Fitting a helical minibinder to ATP synthase subunit delta

How can a helix grip a surface made largely of strands and loops? This site mixes hydrophobic side chains, which favor burial, with polar groups, exposed backbone and glutamates, which need partners once water is pushed aside. The target is the mitochondrial ATP synthase F(1) complex subunit delta from Percomorphaceae, and the binder has 93 residues.

Target sequence: MMAARFLRRTVPLFRSVRSYAEAASGAPQMSFTFASPTQVFFKEASVKQVDVPTLTGAFGILPAHVPTLQVLRPGVVTVFSDDGSSTKYFVSSGSVTVNVDSSVQLLAEEAVPLDQLDVAAAKANLEKAQADLAGTTDEAARAEVQISIEANEAIVKALE

Starting binder: GSSAEELERELEESDEALFAEIDEEVARATGGRPSPEIRRRLRRTRQFAELQREFIGRQPGLPEAQAAAYRETYRELRRQRRRFVRVLLRARQ

Co-folded model of the target and the binder:
């Protein structure tokens, strides 16, 4: 029996102005972790939204999202902070897990802040990879070239 | 145990089989002498798989229908790991 919940709801002392304004905004925060094997970008951070590139398409994660596990596709992750700013990262592969407690883990095999990438270099790499595909017959080598095409296209689209 | 912890152990056994197959493929491709870079990346891939399983196992009260969906998605993650290893082996130094 949780009688304590009745008492807390009736008399909030020293309530923040934000709880009053939050009747208009509504959503709880998610606990977000974003890491690669070599770097931690976010650890249990409170964020507003995360957009991830998945095999089934672009996928937006908000607080209280249903539990899910999704596989990442090469592309851009966007993290929207509470202050309205956003930060973009390129990821190559990995997974995103949304847990029943609204914690979210985005684990990427390779990840780099998008502002460290050069769009001119990405365009050049894309052109080279497209040309290389035409001359490549080995199945594994073609797969590598196609991955490079997908990655550089995602970078160019994100930086335009 | 919880159903999420049982799923984590099930996926661990599946990953052990996967990495045994990968080790054989790497040994064939490198004559049993993978470069230090290949060894380092394979170790990190194993560590990454362990972390993914750990996060799955931390879910309190995972319903059986969601556990089934997680198994299906995890099969795709295993395919992604195999593809990563093939790319790694083809990117020779």
């Amino acid at each position: 029996m949780m009688a304590a919940r009745f008492l807390r709801r009736t008399v909030p002392l020293f309530r923040s102005v934000r709880s009053y304004a939050e009747a208009a905004s509504g959503a709880p925060q998610m606990s977000f972790t974003f890491a690669s094997p070599t770097q931690v970008f976010f650890k249990e951070a409170s964020v507003k939204q995360v957009d991830v590139p998945t095999l089934t398409g672009a996928f937006g994660i908000l607080p209280a999202h249903v539990p899910t596990l999704q596989v990442l596709r090469p592309g851009v992750v966007t993290v929207f902070s509470d202050d309205g700013s956003s930060t973009k990262y390129f990821v190559s592969s990995g997974s995103v897990t949304v847990n029943v407690d609204s914690s979210v883990q985005l684990l990427a095999e390779e990840a780099v802040p998008l502002d460290q990438l050069d769009v001119a270099a990405a365009k050049a790499n894309l052109e080279k990879a497209q040309a290389d595909l035409a001359g490549t017959t080995d199945e594994a080598a073609r797969a590598e070239v196609q991955i490079s095409i997908e990655a550089n296209e995602a970078i160019v689209k994100a930086l335009e | 145990g919880s159903s999420a912890e049982e799923l984590e152990r099930e996926l661990e056994e599946s990953d052990e089989a996967l990495f045994a197959e990968i080790d054989e493929e790497v040994a064939r491709a490198t004559g049993g002498r993978p470069s230090p870079e290949i060894r380092r990346r394979l170790r990190r891939t194993r560590q990454f798989a362990e972390l993914q399983r750990e996060f799955i196992g931390r879910q309190p009260g995972l319903p059986e229908a969601q556990a089934a969906a997680y198994r299906e998605t995890y099969r795709e993650l295993r395919r992604q790991r195999r593809r990563f290893v093939r790319v790694l082996l083809r990117a020779r130094q």

Every structure and binding effect here, however believable, is computed rather than measured.

At the start, the binder's second helix lays F48, L51 and F55 against the strand carrying target L107. Its third helix runs past target residues 67 to 72 and on to E144. Each candidate is made from, and compared with, the best design so far, called the template.

What does Q80S, in the third helix, do? It is predicted to weaken binding. Binder Q80 hydrogen-bonds to the backbone of target L72, and serine is probably too short to do the same. The candidate cannot be placed reliably, so its contacts are unknown, and the template stays.

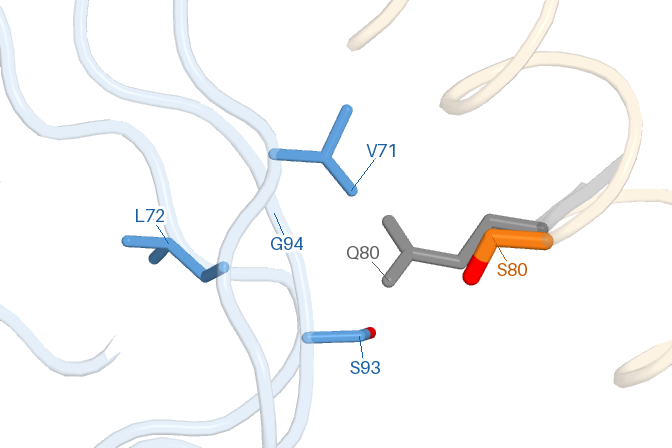
Q80S overlaid on the template's pose near target L72 and G94, with the old side chain gray, the new one orange and target residues blue. Here and below, any dashes link polar atoms that lie close in one sampled model; the text follows the consensus of the predictions, so the two can differ.

How does R41H/R44Y/I56V, in the second helix, compare? By the model, it is about as likely to bind. Binder position 41 gives up its salt bridge to target E110, and H41 and Y44 both rest against target P37. V56, like the isoleucine, only grazes target L69. The binder shifts, moving its F55 from target Q105 toward T68, L69 and T97. Gains may offset losses, and the mutations are not kept.

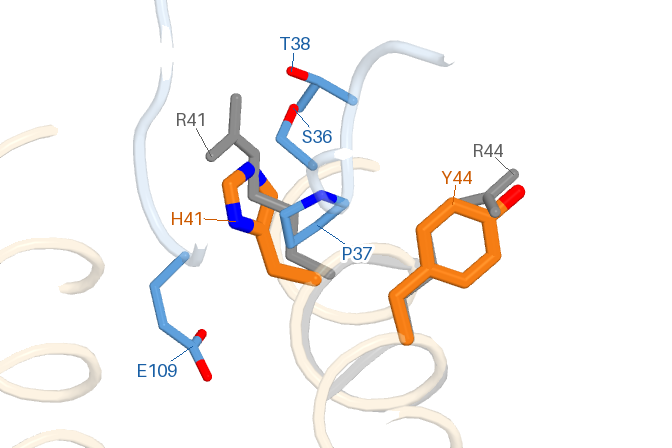
R44Y and R41H near target P37, T38 and E109, with the old binder overlaid on the new pose.

What follows from F55N? Predicted binding hardly changes. The binder's phenylalanine lies against target Q105 and L107, whereas asparagine hydrogen-bonds to Q105 and touches T97 and N99. These polar neighbors seem to suit an amide, perhaps making up for lost hydrophobic contact, including that between binder L51 and target L107. The template keeps F55.

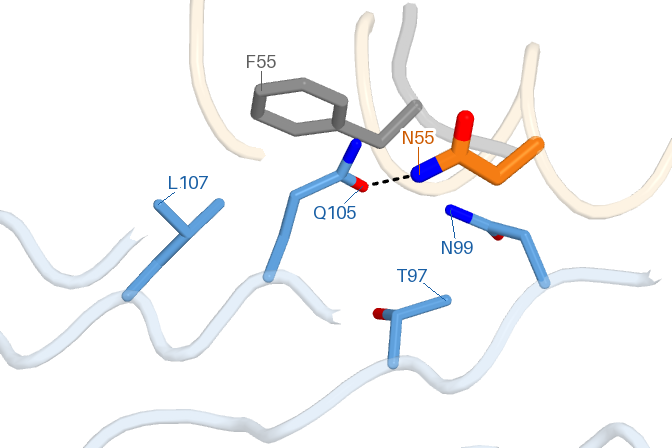
F55N among target T97, N99, Q105 and L107.

Where does F48M/T73I/L77V lead? The candidate is far less likely to bind, by the model, and is dropped. In the template, binder F48 sits between target P37 and the L107 strand, T73 hydrogen-bonds to the backbone of target L69, and L77 touches target V71 and S95. Isoleucine lacks threonine's hydroxyl, but with no trustworthy structure, no single mutation can be blamed.

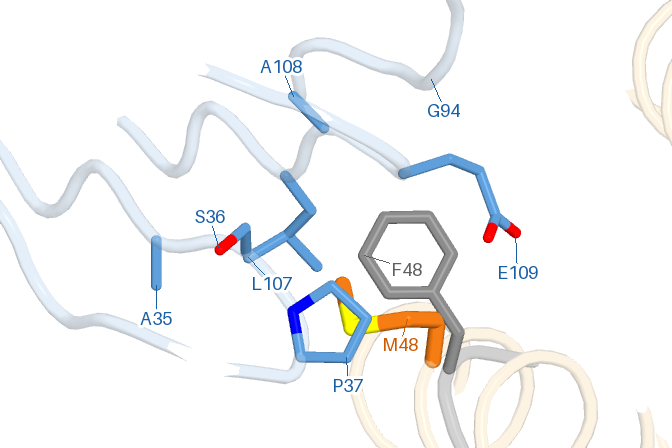
F48M overlaid on the template's pose near target P37, L107 and E109.

And Q52L/L77Y/Q80V? This combination is predicted to weaken binding greatly. It removes the amides that hydrogen-bond to target S95 and the L72 backbone, and puts a larger ring where leucine meets target V71. Unpartnered polar groups or crowding could be responsible, but the binder's placement is too uncertain to tell. The template stands.

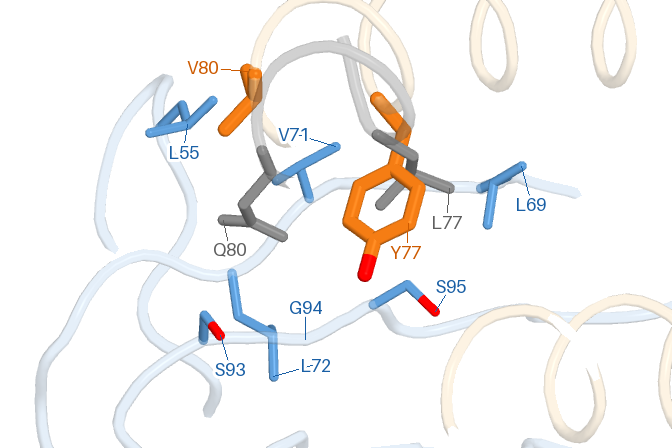
L77Y and Q80V near target V71, L72 and S95.

What happens with Y70K? The model rates binding as about equally likely. Binder Y70 covers target T68 and L69, and lysine keeps only L69, presumably through the hydrocarbon part of its chain. As the binder shifts, its I56 also settles against L69. The ring appears replaceable, but lysine is not adopted.

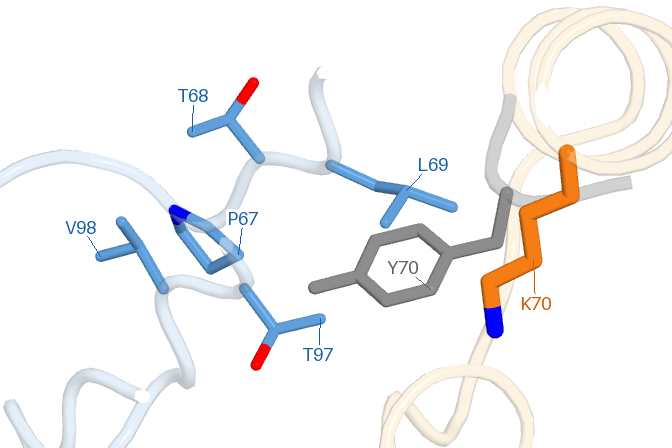
Y70K beside target T68 and L69.

What about L88Y, late in the third helix? It is predicted to strengthen binding. Neither leucine nor tyrosine holds a lasting contact with the target, although binder I56 now leans on target L69. The effect may be indirect, since the contacts at position 88 do not explain it. This candidate becomes the template.

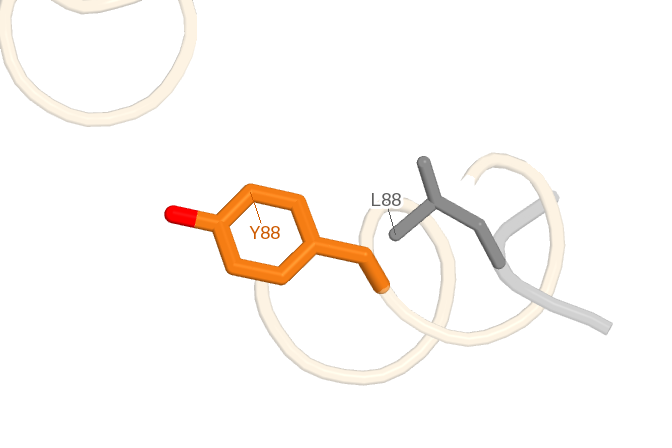
L88Y, with no target residue close enough to be drawn.

How does Q80S fare alongside Y88? It makes the design less likely to bind, by the model. Here binder Q80 hydrogen-bonds to the backbone of target L72 and G94, while serine merely brushes target S93 and the binder shifts. Losing those bonds with nothing in return probably explains the result. Q80 remains.

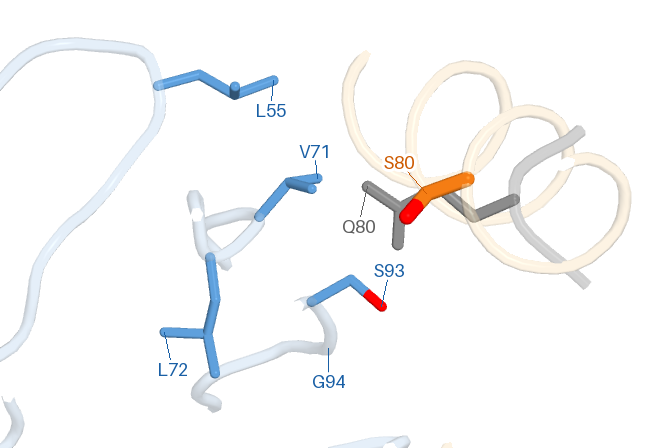
Q80S near target L72, S93 and G94.

What is the effect of F48I? Weaker binding is predicted. The binder's phenylalanine spans target P37, L107, A108 and E109, but isoleucine only skims the last two. The binder moves, and its F55 leaves target Q105 and L107 for N99. A shorter side chain that branches near the backbone seems unable to fill this space, and the template is unchanged.

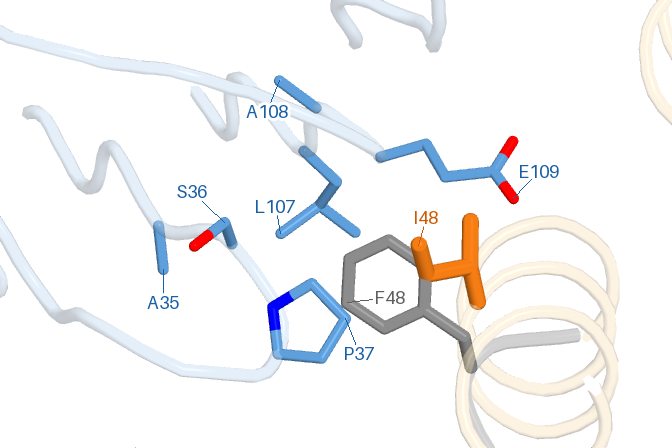
F48I near target P37, L107, A108 and E109.

How does F48M/Q52E/Q80S turn out? By the model, this candidate is more likely to bind. Binder M48 preserves the phenylalanine's contacts, plausibly because it is long and flexible. E52 keeps the hydrogen bond to target S95 and also nestles against it, while S80 loses the backbone bonds. Elsewhere, target E109 gains a hydrogen bond from binder T45 and contact with binder F84. Since Q80S alone is unfavorable, its partners presumably compensate, though their shares are unknown. All three enter the template.

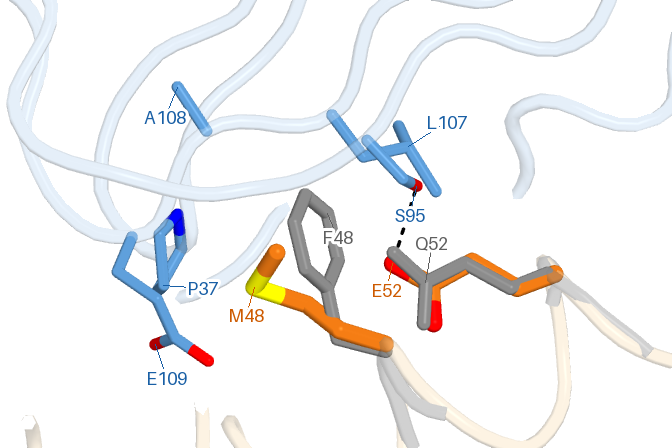
F48M and Q52E near target P37, S95 and L107, with the old binder overlaid on the new pose.

What comes of Q47N/E54Q/Y70V? Predicted binding weakens sharply, and no dependable pose emerges. Binder Q47 and E54 have no regular target partners, whereas Y70 lies along target T68 and L69. Valine may lack the reach of tyrosine or lysine, though the other mutations could also matter. None is kept.

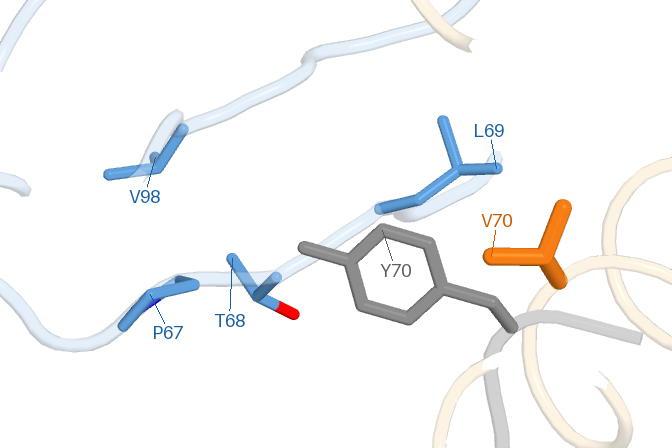
Y70V beside target T68 and L69.

How does the model judge E52D/E54L/T73Y? It finds binding much less likely. Aspartate shortens the side chain that reaches target S95, tyrosine adds bulk where binder T73 meets target L69 and Q70, and position 54 has no steady contact to lose. Poor reach and crowding are both possible, but no credible structure separates them. The template stays.

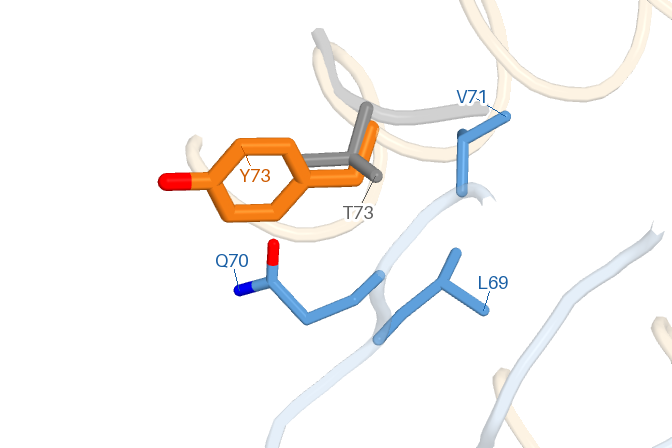
T73Y overlaid on the template's pose near target L69, Q70 and V71.

What do the third-helix mutations E76K/S80P/F84R do? Together they are predicted to weaken binding severely, and they are discarded. Binder E76 and S80 touch the target only lightly, while F84 rests on target E109 and E110. Arginine might seem to suit those acids, but proline tends to break a helix. With the pose unresolved, the cause remains open.

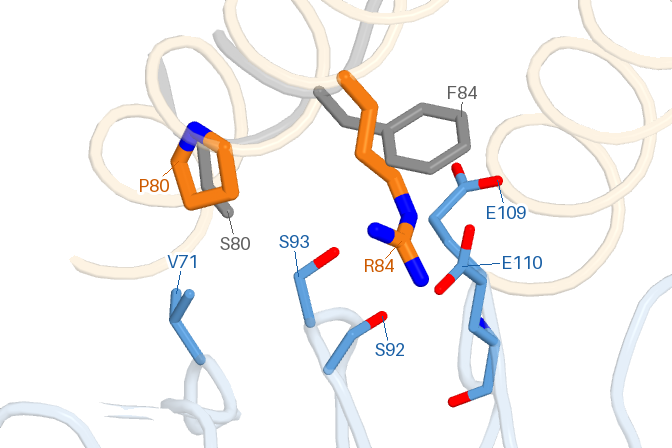
F84R and S80P overlaid on the template's pose near target S93, E109 and E110.

Where does R41Y/E54L/E76D leave the design? Its modelled chance of binding is about the same. Binder Y41 trades arginine's salt bridge and backbone hydrogen bond at target E109 for contact with P37 and T38. L54 grazes target V11, and D76 has no steady partner. In the shifted pose, binder S80 gains a hydrogen bond to target S93, while binder T45 and Q59 lose theirs. The exchange looks even, and the template is retained.

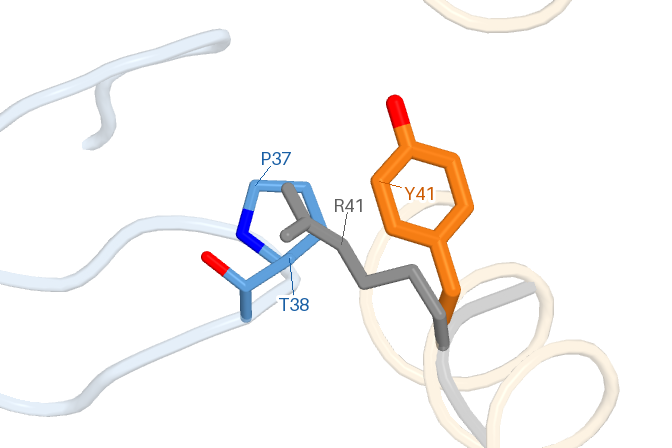
R41Y beside target P37 and T38, with the old binder overlaid on the new pose.

What about T45Q/R58W/Q93D? Binding becomes far less likely, by the model. Of these binder residues, only T45 has a steady target contact, its hydrogen bond to E109. Longer glutamine may not fit there, but the candidate has no reliable pose, and the other two mutations cannot be cleared. It is set aside.

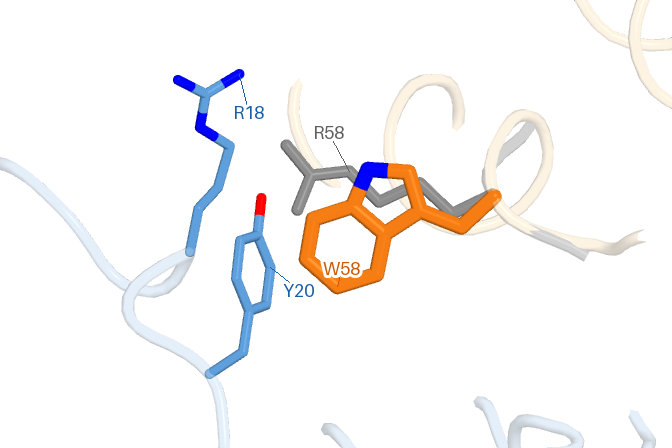
R58W overlaid on the template's pose near target R18 and Y20.

What does F84Y change? It is predicted to weaken binding by a wide margin. The ring leaves target E109 and E110 for S92, S93 and I147, the binder shifts, and binder R41 loses its hydrogen bond to the E109 backbone. The added hydroxyl apparently cannot be accommodated where phenylalanine sits, so F84 stays.

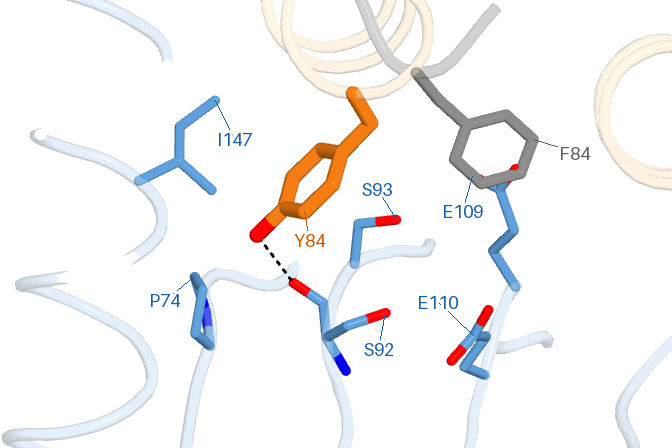
F84Y among target S92, S93, E109, E110 and I147.

How does R44E/A67L/L77V perform? Stronger binding is predicted. Binder E44 touches target P37 as arginine does, L67 has no lasting target contact, and V77 retreats to light contact with target V71 and S95. Meanwhile binder L62 gains target P67, and binder E76 gains target L55. The contacts do not reveal which mutation helps, and all three join the template.

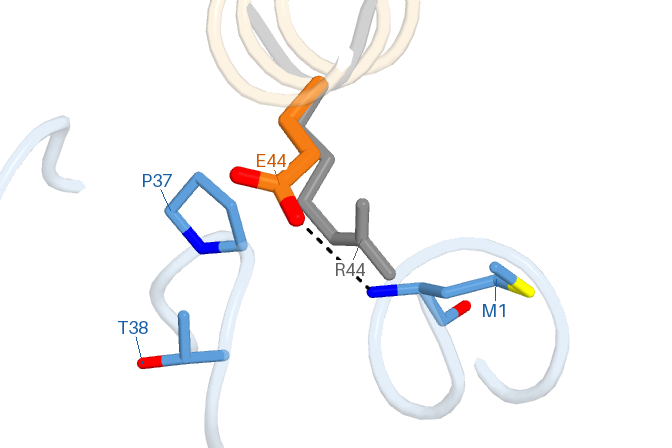
R44E near target P37 and T38, with the old binder overlaid on the new pose.

This last template is the best design overall, carrying R44E/F48M/Q52E/A67L/L77V/Q80S/L88Y. By the model, it is far more likely to bind than the start, and its interface is predicted with confidence.

Final binder: GSSAEELERELEESDEALFAEIDEEVARATGGRPSPEIRRRLRETRQMAELEREFIGRQPGLPEAQLAAYRETYREVRRSRRRFVRVYLRARQ

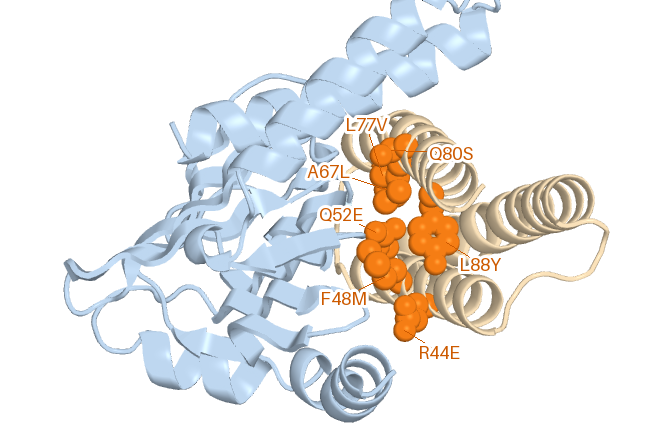
The whole final complex, with the target pale blue, the binder pale orange and side chains that differ from the start as orange spheres.

What, then, does this target want? The predictions favor a long hydrophobic side chain at binder position 48, methionine or phenylalanine, reaching target P37 and L107, with binder L51 and F55 alongside. Position 55 also accepts asparagine. Glutamate or glutamine at 52 pairs with target S95, and binder Y70, T73 and Y74 cover target L69, with lysine tolerated at 70.

Target E109 is surrounded by binder R41 and R81, which form salt bridges, T45, which hydrogen-bonds, and F84, though R41 can be traded for a ring near target P37. At the ends of the interface, binder Q59 hydrogen-bonds to target N99 and binder R90 pairs with target E144.

The predictions argue against isoleucine at binder position 48, tyrosine at 84, and serine at 80 on its own. Replacing T45 or T73, or putting proline in the third helix, looks risky, but that evidence comes only from combinations. Context matters, since M48 and V77 appear both in a poorly rated candidate and in the best one, and Y88 improves predicted binding without steadily touching the target.